Designing a minibinder against a YkuS family protein

This site on the YkuS family protein from Bacillota bacterium poses a mixed chemical problem. Nonpolar side chains, which shed water readily, lie among acidic residues, histidines and exposed backbone, which need polar partners when buried. A binder has to accommodate both.

Target sequence: MHQAKVAVDENLTPVRSLLEQVGYQVVPISELHSADCVVVTGGADNVMGMQTTHTKATIIATPGMTAEEVVALVEDRLR

Starting binder, 70 residues: SISLEELREIIELFEEVFRIWMNEFVRIAASGDRSPAARKEMASLRRRMVKLERAMEEFLEENAEVINNN

The predicted pose of the binder on its target:
């Protein structure tokens, strides 16, 4: 069975760790071409949880978000 | 091999991530915040954008046949 891949910004260590714990394959942003979802660090004025019309979603992790909040968005997108 | 449509979507995804990081870089630069934390974040953003551009170039090279045949 295919393990979903999540490309995650290298600066988001707690997010990467939690995603691995719940069963996703975590890859660097440089491999976004093979990922099902992309998680990037955004600044305070970025829109939290921004998604595109692409087949892959970009999720923006802002400074006020916990790792659990970010992972919940990934799980919601990939369900 | 990937289709032209898949290739285009992946390029757009690279560009979207670049845009998110470039916008934050410009925001910090325009804010006038010269603190060590701001300088560190701008350097990190620049480094990530350079790596992303190289990854996109490598992706395009790996898929040159699809590009050249369309």
């Amino acid at each position: 069975m295919h393990q979903a891949k999540v490309a995650v910004d290298e600066n988001l260590t707690p997010v990467r760790s939690l995603l691995e714990q719940v069963g996703y394959q975590v890859v660097p942003i440089s491999e976004l071409h093979s990922a099902d979802c992309v998680v990037v660090t955004g600044g305070a004025d970025n829109v939290m949880g921004m998604q595109t019309t692409h087949t892959k979603a970009t999720i923006i992790a802002t400074p006020g978000m916990t790792a659990e909040e970010v992972v919940a968005l990934v799980e919601d997108r990939l369900r | 091999s990937i289709s032209l449509e898949e290739l285009r979507e992946i390029i757009e995804l690279f560009e979207e991530v670049f845009r998110i990081w470039m916008n934050e870089f410009v925001r910090i630069a325009a804010s006038g915040d010269r603190s060590p934390a701001a300088r560190k974040e701008m350097a990190s953003l620049r480094r990530r954008m350079v790596k992303l551009e190289r990854a996109m170039e490598e992706f395009l090279e790996e898929n040159a046949e699809v590009i050249n045949n369309n």

All structures and binding changes here were computed, and none was checked by measurement. Mutations always refer to the binder.

Candidate 1. E12→A and E24→N, both in helix 1, were predicted to leave binding about level with the starting design. A12 only grazed target H54, which the glutamate had packed against, while N24 replaced packing on target G43 with a hydrogen bond to its backbone. The changes may have offset each other, and neither was kept.

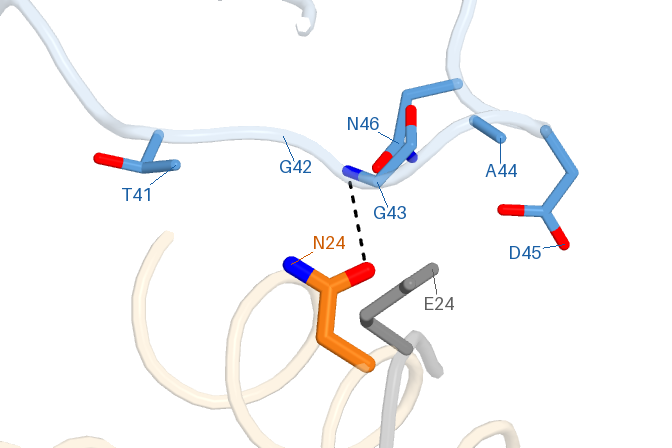
E24→N near target G43 and D45, with the old side chain gray, the new one orange and target residues blue. In every panel, a dashed line is a polar contact in that particular model; the text goes by what most predictions agree on, which may be fewer bonds.

Candidate 2. With F14→Y and I20→V in helix 1, the predicted result was a loss of binding. Y14 still lay against target L32 and added packing and a hydrogen bond with H33. The shorter V20, however, largely gave up isoleucine's packing on target V40, M50 and I60. Either mutation could have been responsible.

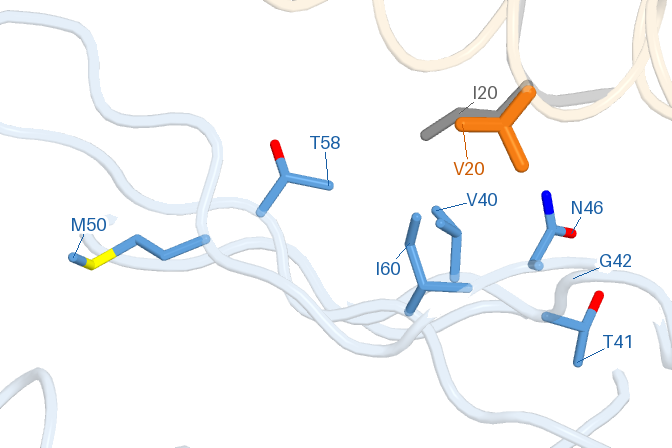
I20→V near target V40, M50 and I60.

Candidate 3. Binding was predicted to be impaired by E24→Y together with L52→N in helix 2. The tyrosine extended position 24's packing from target G43 to G42. Position 52 only brushed target I29 and L32, before and after, so these contacts did not explain the decline.

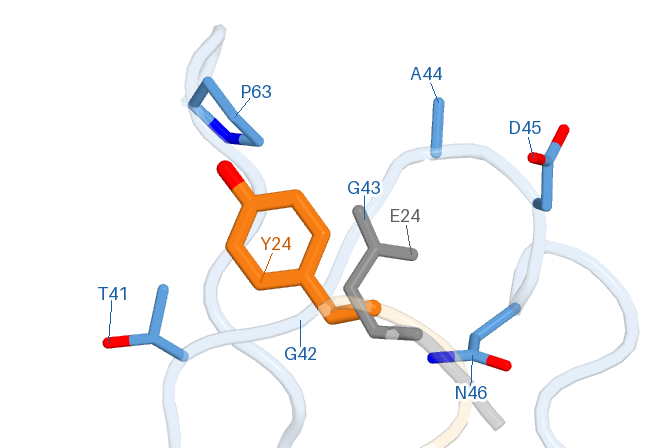
E24→Y near target G42 and G43.

Candidate 4. The variant with E12→Q and A55→V was predicted to engage the target far less strongly than the best design so far. Q12 lost steady contact with target H54. In helix 2, V55 met target S30 as alanine had. Its branched side chain may have crowded that spot, though the contacts did not establish this.

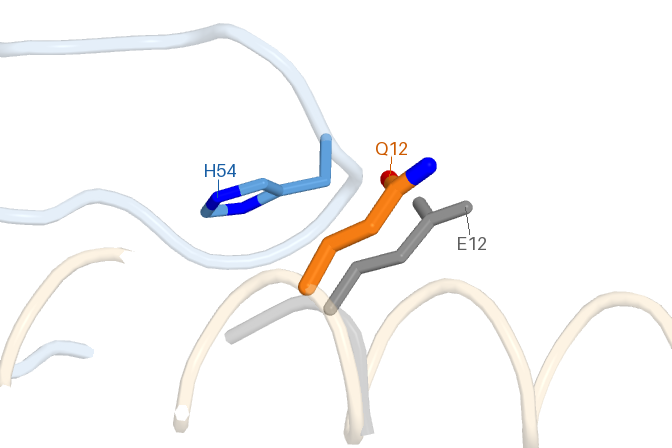
E12→Q near target H54.

Candidate 5. Under E16→R and W21→Y in helix 1, the modelled interaction was essentially unaffected. R16 packed on target T58 but lost glutamate's hydrogen bond to it and the contact with T52. Y21 traded tryptophan's contacts with target I29, V40 and the T41 backbone for packing and a hydrogen bond with D9, which perhaps compensated. Neither was kept.

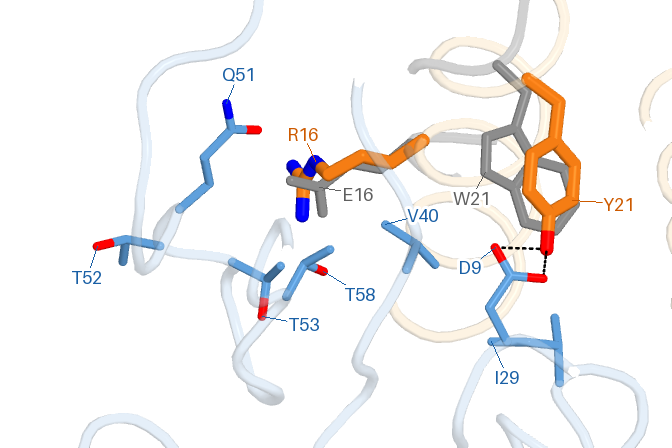
E16→R and W21→Y near target D9, I29, V40 and T58.

Candidate 6. F14→H gave a modelled interface that was likely worse than that of the best design so far. Both rings packed on target L32, but histidine is smaller and more polar, and plausibly made a poorer partner for leucine.

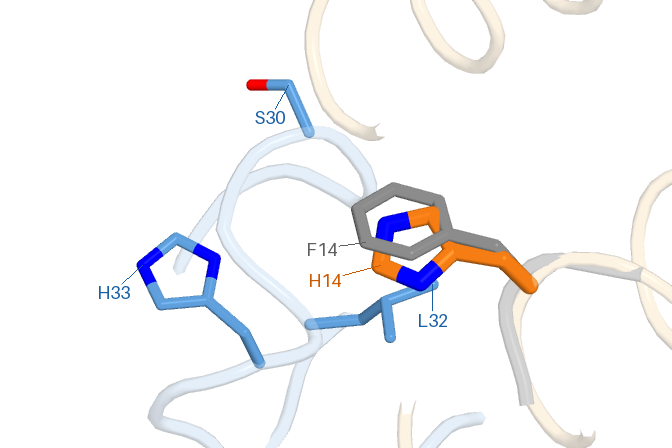
F14→H near target L32 and H33.

Candidate 7. Set against the best design so far, E12→Q with R48→Y was predicted to be far worse. No reliable binding arrangement emerged, so new contacts could not be read. Tyrosine could not reproduce the salt bridge from R48, in helix 2, to target D9, but E12→Q had also featured in candidate 4's large decline.

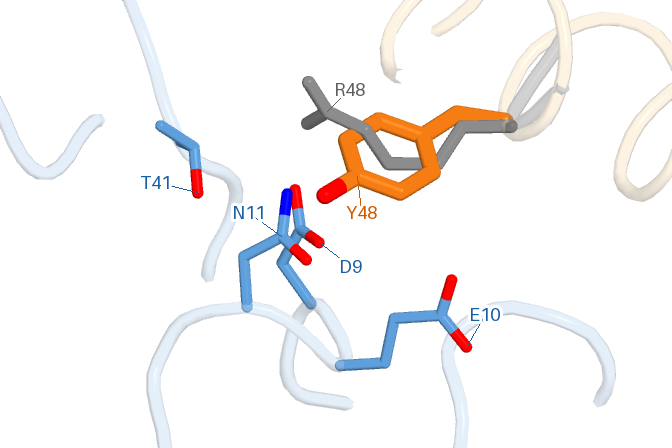
R48→Y, overlaid on the earlier design's pose, near target D9, E10 and N11.

Candidate 8. Introducing L13→H and L52→Y led to a large predicted loss of binding. Again the binder could not be placed with confidence. L13, in helix 1, had packed against target L32, V38 and K56, where a polar ring may have fitted badly. The bulkier Y52 could equally have interfered.

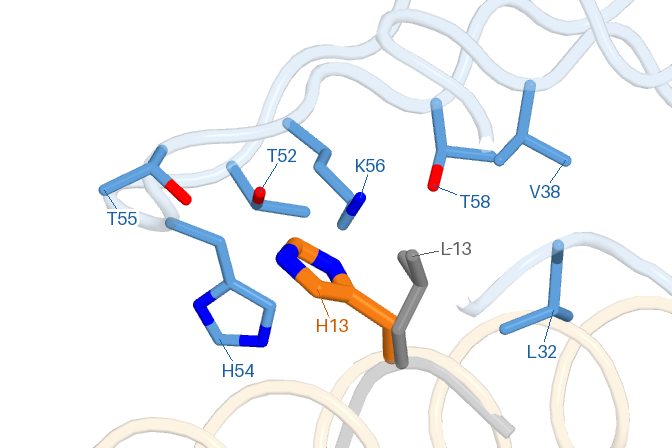
L13→H, overlaid on the earlier design's pose, near target L32, V38 and K56.

Candidate 9. Predicted binding improved with E12→D and E24→Y. D12 made no steady target contact, whereas Y24 covered target G42 and G43, and binder R48 gained packing on target E10. Glycines leave backbone exposed, plausibly suiting a flat ring. Neither mutation was isolated, although the result cast suspicion on L52→N in candidate 3. Both were carried forward in the new best design so far.

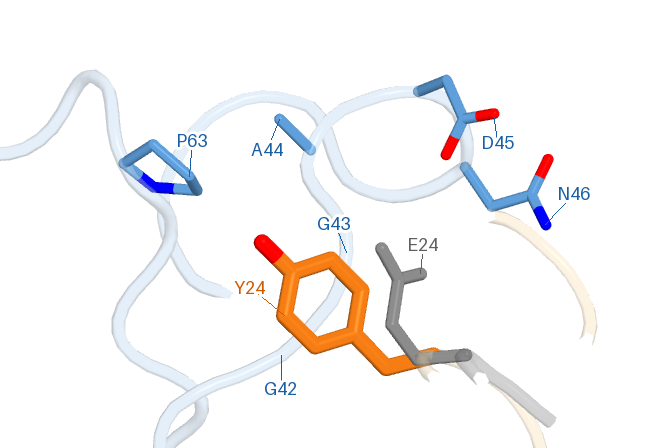
E24→Y beside target G42, G43 and D45.

Candidate 10. The variant carrying L13→T and W21→F was expected to bind less strongly than candidate 9. T13 kept contact with target L32 but lost V38. F21 still packed on target D9 and V40, but lost I29 and, lacking tryptophan's ring NH, the hydrogen bond to D9. The two effects could not be separated from this result alone.

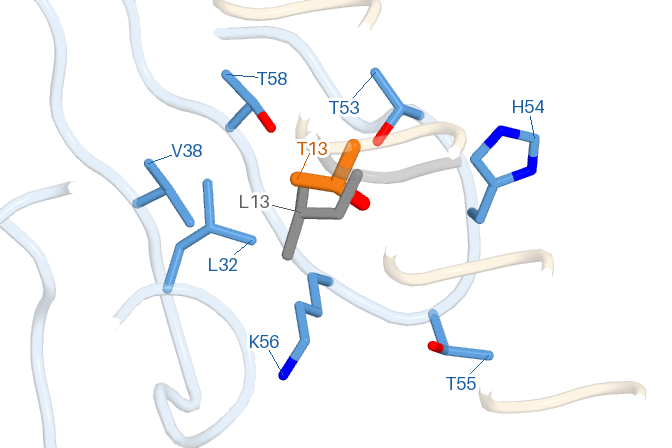
L13→T near target L32, V38 and K56.

Candidate 11. With F59→M in helix 2, the predicted interaction suffered. Phenylalanine had rested against target H33, while methionine found no steady contact. A rigid aromatic face probably suited the histidine better than a flexible chain did.

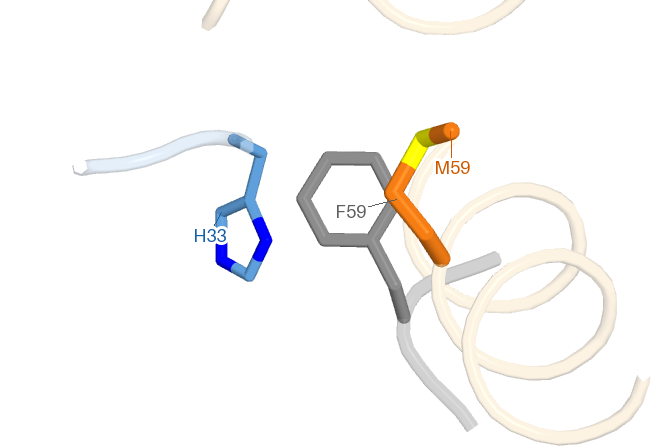
F59→M near target H33.

Candidate 12. R48→W produced a modelled interface likely poorer than that of the best design so far. Tryptophan packed on target D9, N11 and T41, but arginine's salt bridge to D9 and contact with E10 disappeared. Binder W21 also lost its hold on D9. This acidic loop apparently valued positive charge over bulk.

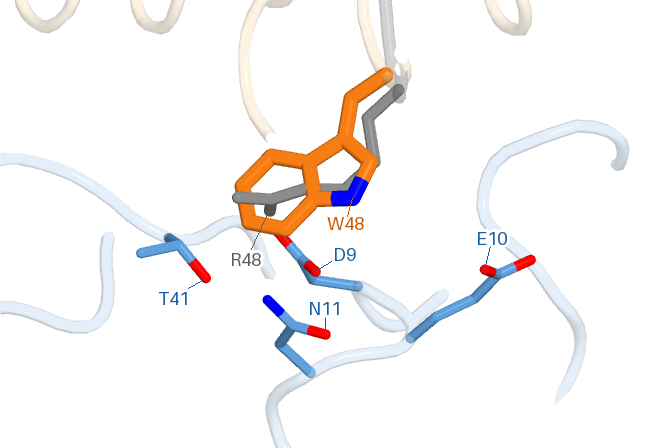
R48→W near target D9, E10, N11 and T41.

Candidate 13. Compared with the best design so far, L13→T alone was predicted to bind better. Threonine gave up target V38 but kept L32 and hydrogen-bonded to the K56 backbone. Binder E9 also gained packing on target H54, T55 and K56. A small polar side chain seemingly let this end of helix 1 settle against the loop. The mutation was carried forward, and its result pointed to W21→F as the liability in candidate 10.

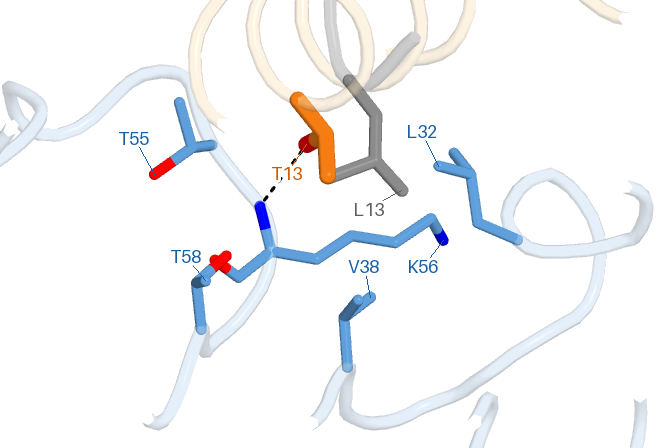
L13→T beside target L32, T55 and K56.

Candidate 14. Adding W21→F and R48→Q brought a large loss of predicted binding. F21 retained tryptophan's packing but lost its hydrogen bonds to target D9 and the T41 backbone. Q48 hydrogen-bonded to target D9 and the E10 backbone, but could form no salt bridge. Binder T13 also lost its bond to target K56. New polar contacts from binder S44 and R47 to target E10 apparently did not compensate.

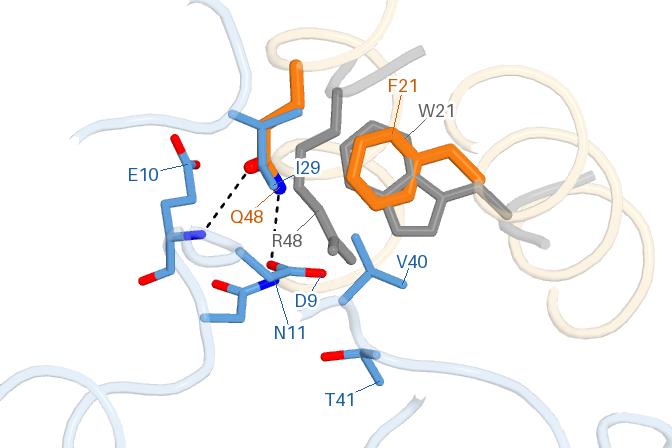
W21→F and R48→Q near target D9, E10, V40 and T41.

Candidate 15. Predicted binding was severely impaired by D12→V with A55→F. V12 touched target H54, as D12 had in candidate 13, and F55 still met target S30. However, binder E9 and T13 lost their contacts with target K56, and binder E16 its hydrogen bond to target T55. A bulkier residue 55 may have displaced the binder, consistent with candidate 4, but position 12 changed both times.

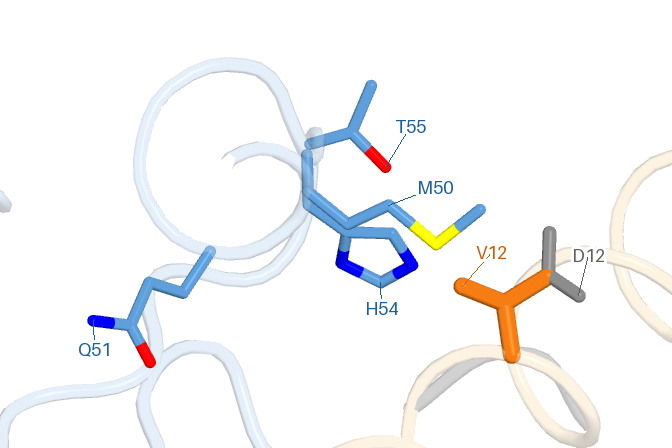
D12→V near target H54 and T55.

Candidate 16. The I20→V variant was predicted to engage the target about as strongly as the best design so far. Valine kept the nonpolar contacts with target V40 and I60, which apparently sufficed, though it lost N46 and binder E16 lost its hydrogen bond to target T58. This hinted that F14→Y contributed to candidate 2's decline, albeit in a different background. The mutation was not kept.

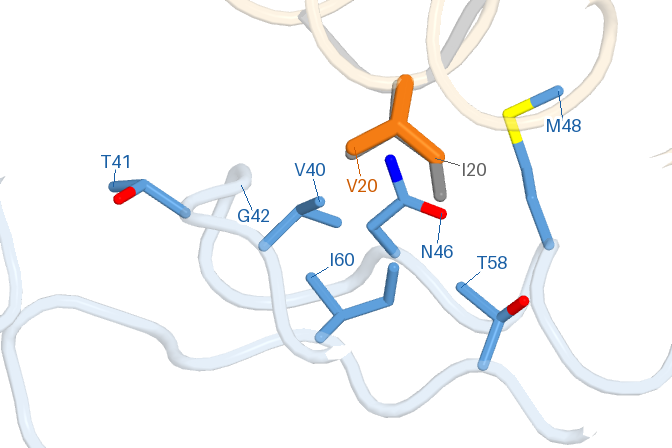
I20→V near target V40, N46 and I60.

The best design overall was candidate 13, carrying E12→D, L13→T and E24→Y. It had a confidently modelled interface and was predicted to bind far better than the starting design.

Final sequence: SISLEELREIIDTFEEVFRIWMNYFVRIAASGDRSPAARKEMASLRRRMVKLERAMEEFLEENAEVINNN

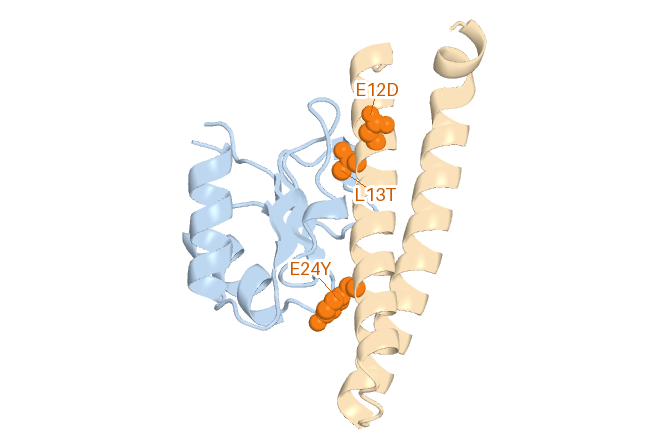
The final complex, with the target pale blue, the binder pale orange and side chains differing from the start as orange spheres.

Along helix 1, the predictions favored nonpolar side chains facing target L32, V40 and I60: F14, V17, and isoleucine or valine at 20. Backbone partners appeared useful too, with T13 bonding to target K56, W21 to target T41, and Y24 lying over the target glycines. Y24 was favored in combination with D12. Position 21 seemed to need an aromatic hydrogen-bond donor, since tyrosine was tolerated alongside E16→R while phenylalanine fared poorly.

On helix 2, the predictions favored arginine at 48 against target D9 and phenylalanine at 59 against target H33. The salt bridges from binder R27 and K51 to target D45 and E10 were present in the final model but never varied. The predictions argued against uncharged residues at 48, polar rings at 14 and methionine at 59. Glutamine at 12, replacing L52 and enlarging A55 also warranted caution, though each was tried only alongside another mutation.